An aspartate near the end of a helix is the landmark of this site on a DUF1127 domain-containing protein from Sulfitobacter sp. SK012. Beside it, leucines and a glycine form a turn that leads toward a helix bearing glutamates and a lysine. The binder is an antibody Fv. Structures and effects on binding alike are computational calls, drawn from a model's assessment of the interface rather than from measurement.

Target: MAYYNETASWTHSISSRAAAFFDAISLRYRQNRAYNTTLNELAVLNSRELSDLGLHRSELRNVASEAAAKVK

Starting Fv: VH: EVKLVESEGGLVQPGSSMKFSCTASGFLISKYLMAWVRQVPGKGLEWVANILSLIGLEDYLDSLKSRFIISRDNAKNILYLQMSSLKSEDTATYYCARSPSEDGLGYWGQGTTLTVSS VL: DIVMTQSQKFMSTSVGDRVSVTCKASQNNEKYLAWYQQKPGQSPKALIYSVSNRYSGVPDRFTGSGSGTDFTLTINNVQSEDLAYFCQQKRFLRWTFGGGTKLEIK

Predicted complex (target, then binder):
């Protein structure tokens, strides 16, 4: 079983690193989608509508960034 | 006429869960920033959570975010606060609030009291 | 995040006096500094937004001032009744209240 342990260790290391890489890409994609969706939904609002949401137009990118950051 | 009415409070034991609702009339919650704020008798105000009702984006006081969930039903015009794993320090009057806009005062409910005691 | 400090918890004053309630923020966020008034047994009422702007219907005896991290609510011609005053700051979706200052009016 010694050769089995070495082979499994190499295979698991490569497989784990590949899975982590794709998880990071998937997360980045979902975060970018959340950012753009939030920004698009808020950008069509006028200043009064934004004020009622507690926002100023200058804050929309920051809000969209916070929405993206909350994605897991 | 703008009104916010919180659901009835109560006495619960530590470790319990409770859900408050807040029924809004005279405006659509989907168009405003909505909040829960609490106040221990004789003490100051403590922000609990906010929600941008339009898009469902919420944030919480850090110490509460593992136990409290703000949510809303835009169709029913109701704001919610789900509270779990309640502790004696959660004893307070809870206010449902609409954030003020440039042209007007914010609106607050009359408050509802949660007591967490053995 | 932002911590709001109101160092004076209680202030004694008399009807007609001019008093200043102070508030210190841990970070500069002047755009979103607000002041609230609360009467005993009532919900809070917003007085001032963006440091110095009065909401509609708020008497001009309430004046907000300050910059950076140091802010003041000046109350001219203090009226009778026990009142509490809170500063508030927000940053995006997060709110922070000061601990409050209660006027004890003689």
């Amino acid at each position: 079983m010694a050769y089995y342990n070495e082979t499994a260790s190499w295979t698991h290391s490569i497989s784990s690193r590949a899975a982590a890489f794709f998880d990071a890409i998937s997360l980045r994609y979902r975060q970018n989608r959340a950012y753009n969706t939030t920004l698009n939904e808020l950008a069509v609002l006028n200043s009064r509508e934004l004020s009622d949401l507690g926002l100023h137009r200058s804050e929309l990118r920051n809000v969209a960034s916070e929405a993206a950051a909350k994605v897991k | 006429e703008v009104k916010l009415v919180e659901s009835e409070g109560g006495l619960v034991q530590p470790g319990s869960s409770m859900k408050f609702s807040c029924t809004a009339s005279g405006f659509l919650i989907s168009k405003y920033l909505m909040a829960w704020v609490r106040q221990v008798p004789g003490k100051g105000l403590e922000w609990v959570a906010n929600i941008l009702s339009l898009i469902g984006l919420e944030d919480y006081l850090d110490s509460l975010k593992s136990r409290f969930i703000i949510s809303r039903d835009n169709a029913k015009n109701i704001l919610y606060l789900q509270m779990s794993s309640l502790k004696s320090e959660d004893t307070a009057t809870y206010y449902c609030a609409r954030s003020p806009s440039e042209d007007g005062l914010g609106y607050w409910g009359q408050g509802t009291t949660l007591t967490v005691s053995s | 995040d932002i911590v709001m400090t109101q160092s004076q918890k209680f202030m004694s004053t008399s009807v007609g006096d001019r008093v200043s309630v102070t508030c210190k923020a841990s970070q500069n966020n002047e755009k979103y500094l607000a002041w609230y008034q609360q009467k005993p047994g009532q919900s809070p009422k917003a007085l001032i937004y963006s440091v110095s702007n009065r909401y509609s219907g708020v008497p001009d005896r309430f004046t907000g001032s300050g910059s950076g991290t140091d802010f003041t609510l000046t109350i001219n011609n203090v009226q009778s009744e026990d009142l509490a005053y809170f500063c508030q700051q927000k940053r995006f979706l997060r709110w922070t209240f000061g601990g409050g200052t209660k006027l004890e009016i003689k």

Numbering is sequential along each chain. Binder residues carry VH or VL, and unlabelled residues are the target's. The landmark aspartate is D52. Each trial modifies the baseline, the best design so far.

Trial 1 combines VH Y32F, L33I, L54I and E58Y. The original tyrosine rests on D52, both leucines touch L53, and the glutamate grazes K70; VH L33 also forms a backbone hydrogen bond with D52. The predicted effect is negative. No reliable pose emerges, so the cause is unclear, though isoleucine's branching near the backbone may crowd that bond.

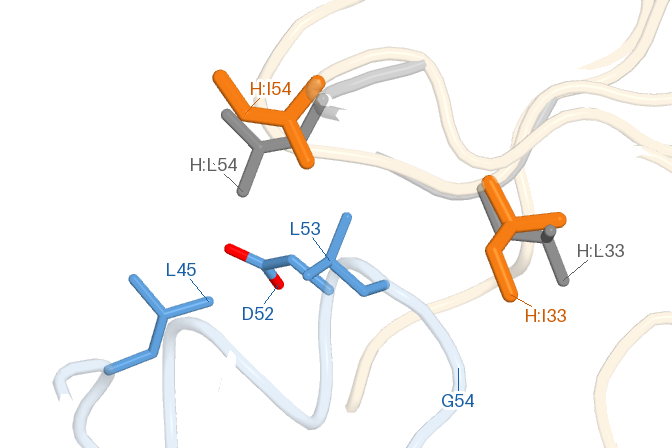
VH L33I and L54I near D52 and L53, laid onto the earlier pose, with old side chains gray, new ones orange and target residues blue. Throughout, dashed lines are the polar contacts of just the one model drawn; the discussion ignores those that don't recur across predictions.

Trial 2 introduces VH I55R, VL Y32V and VL F92L. The isoleucine lies against E41, the tyrosine hydrogen-bonds to E59, and the phenylalanine covers N62 and E66. The set is predicted to weaken binding. Its pose is uncertain, but valine cannot supply the tyrosine's hydrogen bond.

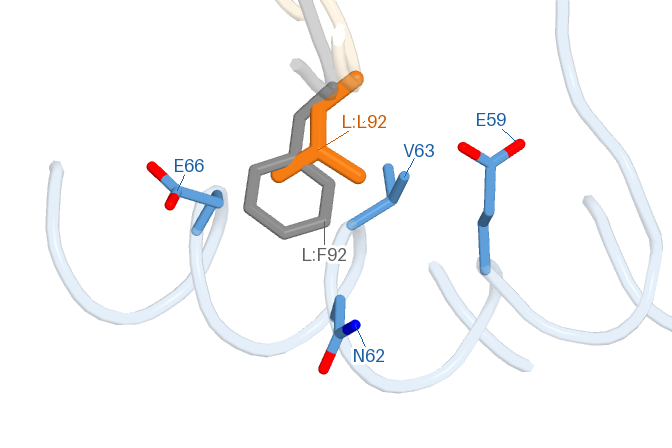
VL F92L with E59, N62, V63 and E66.

Trial 3 pairs VL F92L with VL R91Y and VH E102R. The phenylalanine meets N62 and E66, the arginine has no stable partner, and the glutamate makes a backbone hydrogen bond to S51. The predicted effect is positive, and all three enter the baseline. VL L92 reaches E59 and V63 as well, VL Y91 brushes N62 and E66, and VH R102 keeps the backbone bond. A more flexible side chain against the helix and a positive charge near an acidic surface could both help.

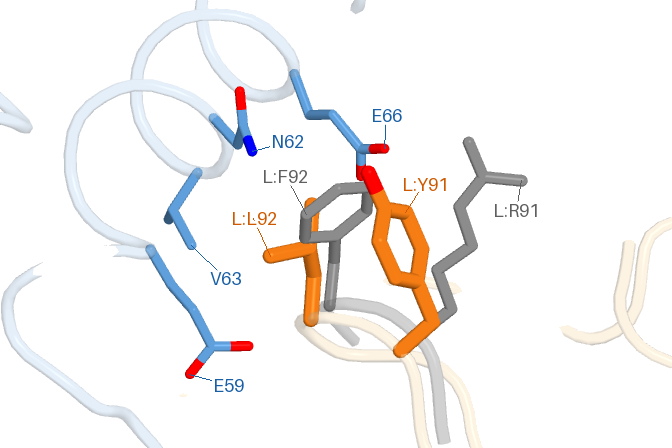
VL F92L and R91Y beside E59, N62, V63 and E66.

In trial 4, VH K31R, VH Y32F and VL W95T replace a lysine skimming D52 and L53, a tyrosine lying on D52, and a tryptophan without lasting contact. Together they are predicted to strengthen binding and are carried forward. The arginine also grazes E49, the phenylalanine stays on D52, and VL Y32 gains contact with G54. Such small shifts do not reveal which substitution matters.

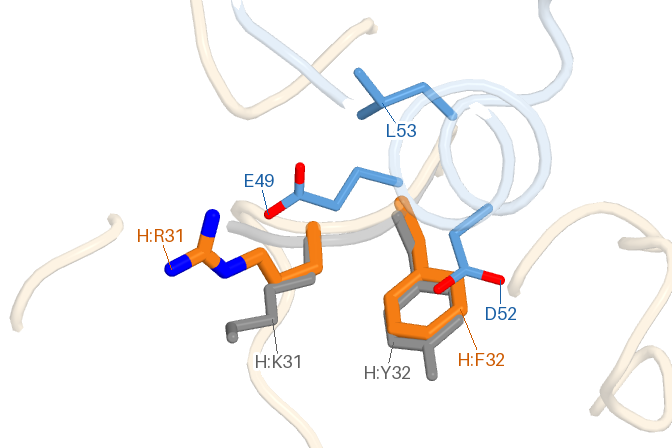
VH Y32F and K31R near E49, D52 and L53.

Trial 5 makes VH R31I, I55R and R102Q. These positions respectively skim the D52 region, lean on E41 and L42, and bond through the backbone to S51. The predicted effect is strongly negative, and the model cannot place the Fv with confidence. Losing two arginines near acidic residues may hurt, as may putting a charge against nonpolar L42.

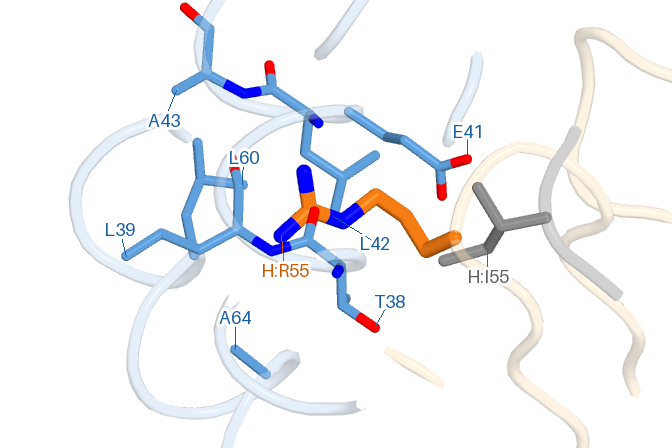
VH I55R laid onto the earlier pose, near T38, E41 and L42.

Trial 6 brings together VH L52G, VH D103F, VL Y91K and VL L92I. In the baseline, VH L52 sits on L53 and L55, the aspartate forms a salt bridge with R48, the tyrosine brushes N62, and VL L92 lies along E59, N62 and E66. Binding is predicted to weaken sharply. No dependable pose results; stripping a side chain from the leucine patch and removing the salt bridge are both plausible costs.

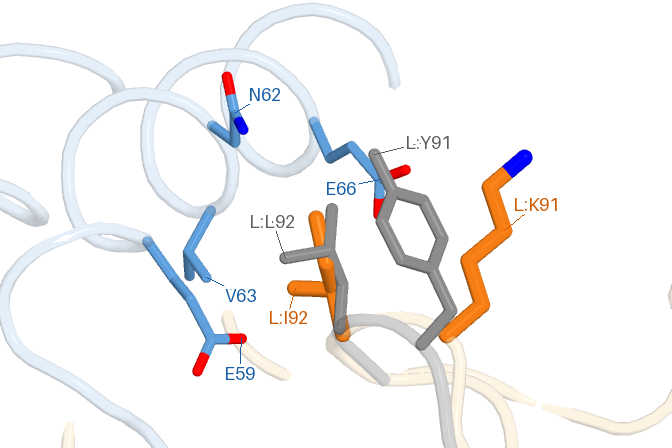
VL L92I and Y91K with E59, N62, V63 and E66.

Trial 7 tests VH L52I, VH E58S and VL Y32F. The leucine contacts L53 and L55, the glutamate's backbone bonds to K70, and the tyrosine hydrogen-bonds to H56 and E59. The predicted effect is neutral, so the baseline stands. Both VH contacts survive, while VL F32 spreads over G54, L55, H56 and E59. Ring packing may offset the lost hydrogen bonds.

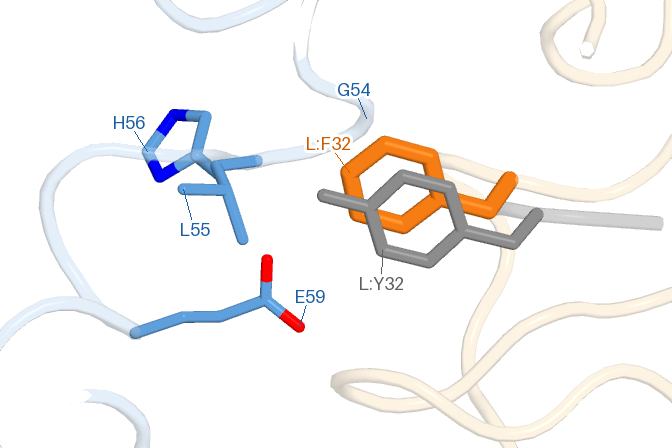
VL Y32F beside G54, L55, H56 and E59.

Trial 8 joins the same VH L52I and E58S to VL Y91S and L92G, shrinking a tyrosine that grazes N62 and a leucine on E59, N62 and E66. Predicted binding hardly changes. The serine at VL 91 has no steady partner, the glycine only brushes E59, and the salt bridge from VH D59 to K70 disappears. New contacts from VH L33 to G54 and VH L57 to E66 may compensate.

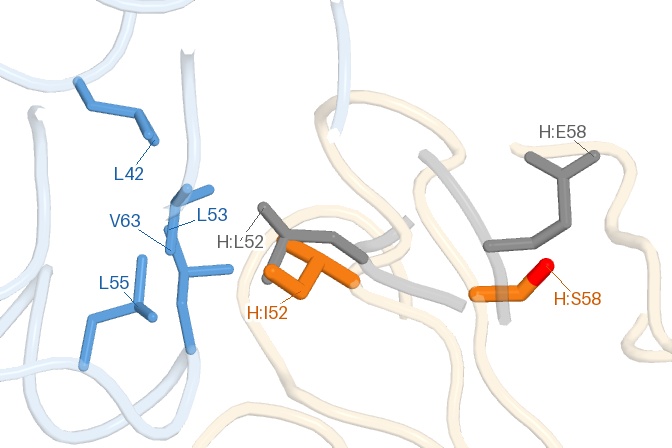
VH L52I and E58S with L42, L53, L55 and V63.

Trial 9 again uses VH L52I and E58S, at the L53 and K70 contacts, now with VH G56D and P100A, where neither old residue has a steady partner. The four are predicted to strengthen binding and become part of the baseline. VH D56 and A100 also stay clear of the target, but VH S99 now bonds to the D52 backbone, VH R102 meets L55, and VH L57 reaches E66. VH S58 and VL Y32 loosen their hold. Since the first two substitutions appeared in neutral trials, the other two may act by reshaping their loops.

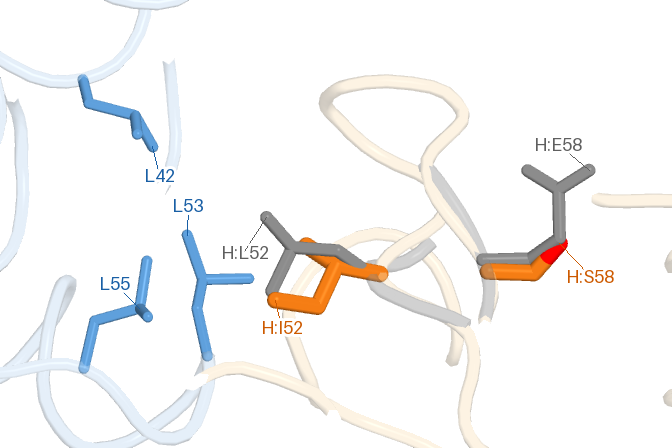
VH L52I and E58S near L42, L53 and L55.

Trial 10 applies VH S30L, VH L33Q and VL N53T. The serine skims L53, the leucine engages D52 and L53, and the asparagine lies outside the interface. No clear change in binding is predicted. The glutamine retains the backbone bond to D52 and adds a hydrogen bond to the L53 backbone, suggesting that this position accepts an unbranched polar side chain.

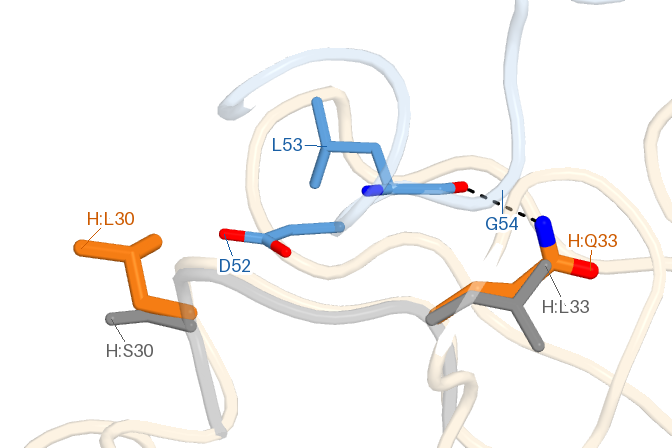
VH L33Q and S30L with D52, L53 and G54.

Trial 11 combines VH S30L with VL E30D and V51A. Of the old residues, only the serine touches the target, lightly at L53. The predicted effect is negligible. Contacts are unchanged, as suits peripheral positions.

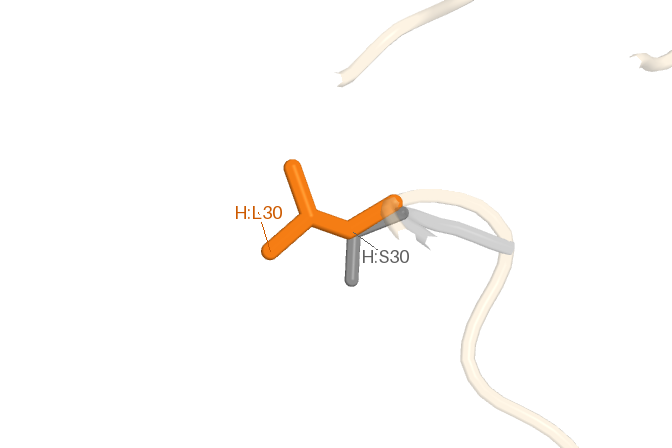
VH S30L, with no target residue close enough to draw.

Trial 12 makes VH F32K, VH I52V and VL Y91T, where the old residues rest on D52, cover L53 and L55, and graze N62, respectively. Predicted binding stays about level. The lysine forms a salt bridge with D52, but the shorter valine loses L55 and VL L92 leaves E66. Gains and losses may cancel.

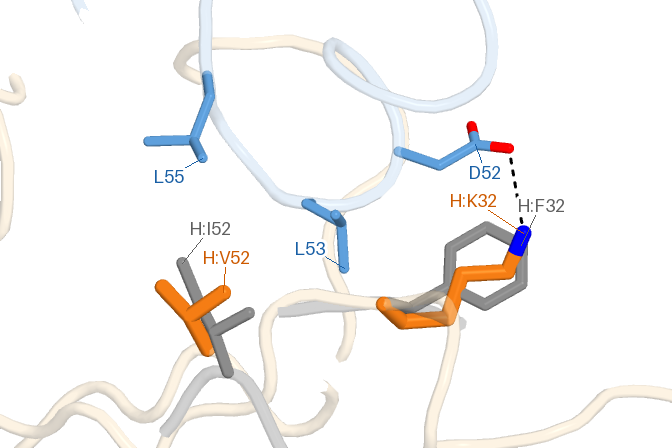
VH F32K and I52V beside D52, L53 and L55.

In trial 13, VH L28P, VH R31K and VL Y91R alter a leucine away from the target, an arginine skimming D52 and L53, and the tyrosine near N62. The predicted effect is neutral. Lysine preserves both the charge and the light contacts, and neither other newcomer finds a stable partner.

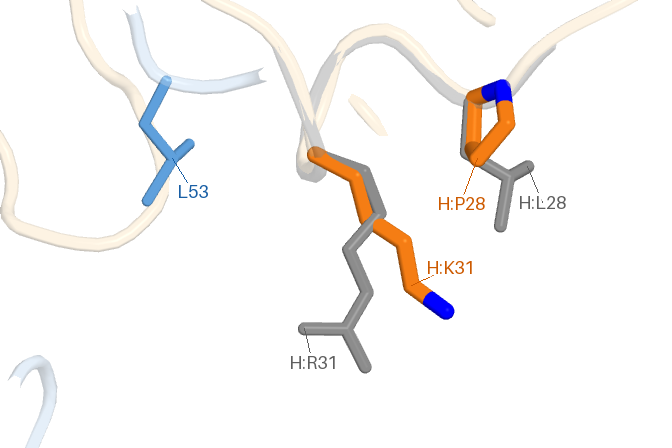
VH R31K and L28P near L53.

Trial 14 introduces VH F32R, VH L57K and VL L92V. The phenylalanine lies on D52, VH L57 spans E66, A67 and K70, and VL L92 runs from E59 to E66. The combination is predicted to weaken binding greatly. Although the arginine pairs with D52, the lysine keeps only A67 and the valine only V63. Thinning both helix contacts at once, with a positive charge near K70, probably outweighs the salt bridge.

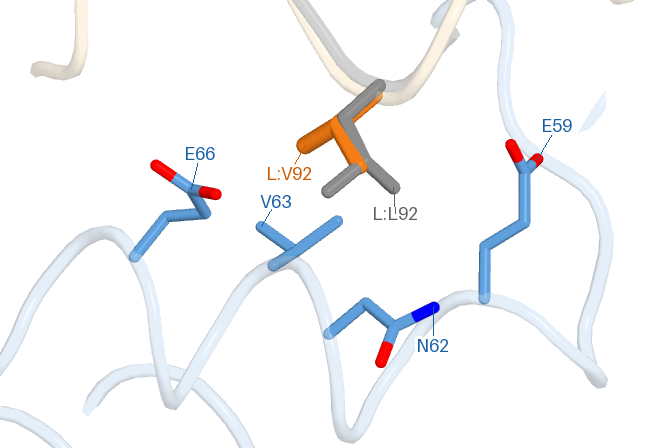
VL L92V with E59, N62, V63 and E66.

Trial 15 groups VH L33Q, VH S99A and VL N29I. The leucine and serine both hydrogen-bond to the D52 backbone, while the asparagine has no steady contact. Binding is predicted to remain much the same. Alanine gives up the serine's bond, and the glutamine again bonds to the L53 backbone, perhaps an even exchange.

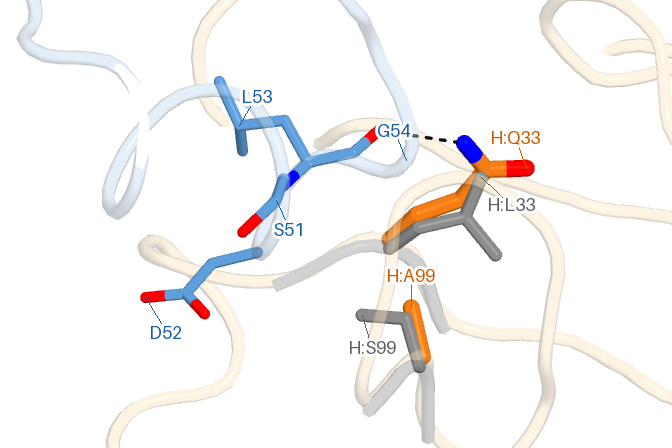
VH L33Q and S99A near S51, D52, L53 and G54.

Trial 16 tests VH R31I, VH L57F and VL Y32N. The arginine grazes D52 and L53, the leucine spans E66, A67 and K70, and the tyrosine brushes H56. The predicted effect is negative. The phenylalanine keeps the leucine's partners, yet VH R102 loses L55 and its salt bridge to E59. That loss may follow indirectly from removing the ring at VL 32.

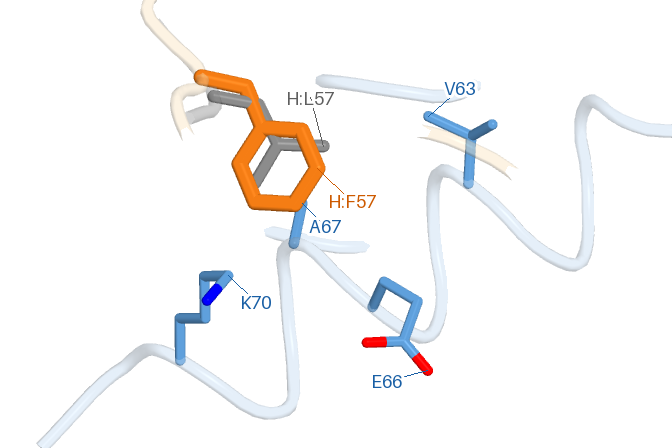
VH L57F against V63, E66, A67 and K70.

Trial 17 makes VH I55W, L57Y and D59E. The isoleucine touches T38 and L42, the leucine lies on E66, A67 and K70, and the aspartate pairs with K70. These substitutions are predicted to weaken binding. The salt bridge survives, but tryptophan loses T38, tyrosine trades E66 and A67 for V63, and VL L92 loses V63. The large rings seem to fit these helix surfaces poorly.

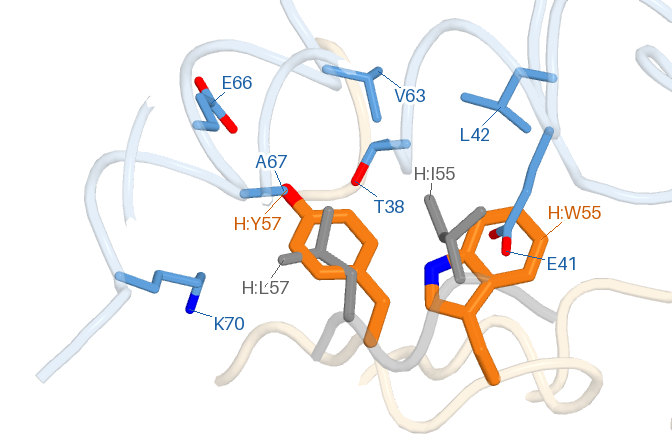
VH I55W and L57Y with T38, L42, V63, E66, A67 and K70.

The best design is the baseline from trial 9, with a confidently modelled interface and predicted binding far stronger than at the start. It carries VH K31R, Y32F, L52I, G56D, E58S, P100A and E102R, plus VL R91Y, F92L and W95T.

Final Fv: VH: EVKLVESEGGLVQPGSSMKFSCTASGFLISRFLMAWVRQVPGKGLEWVANIISLIDLSDYLDSLKSRFIISRDNAKNILYLQMSSLKSEDTATYYCARSASRDGLGYWGQGTTLTVSS VL: DIVMTQSQKFMSTSVGDRVSVTCKASQNNEKYLAWYQQKPGQSPKALIYSVSNRYSGVPDRFTGSGSGTDFTLTINNVQSEDLAYFCQQKYLLRTTFGGGTKLEIK

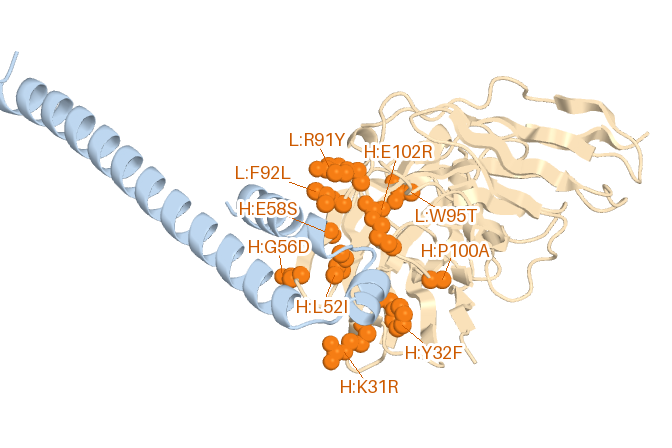
The final complex, target pale blue and binder pale orange, with side chains that differ from the start as orange spheres.

The predictions favor a binder that holds the backbone of the turn, at D52 through VH 33 and VH S99 and at G54 through VL K90, while covering the nearby nonpolar surface with aliphatic side chains. That means leucine or glutamine at VH 33, isoleucine, leucine or valine at VH 52 over L53, isoleucine at VH 55 against T38 and L42, and leucine at VH 57 along E66, A67 and K70. Leucine suits VL 92 near V63, although a glycine variant holds level. VH R102 opposite E59 and VH D59 opposite K70 supply complementary charges, and the favored designs keep a basic residue at VH 31 and an aromatic ring at VL 32.

Because substitutions come in groups, the cautions are inferences. The predictions disfavor combinations with charged or bulky aromatic residues at VH 55 or 57, glycine at VH 52, isoleucine at VH 31, valine or asparagine at VL 32, and isoleucine or valine at VL 92. An added salt bridge to D52 brings no predicted gain when packing is lost elsewhere.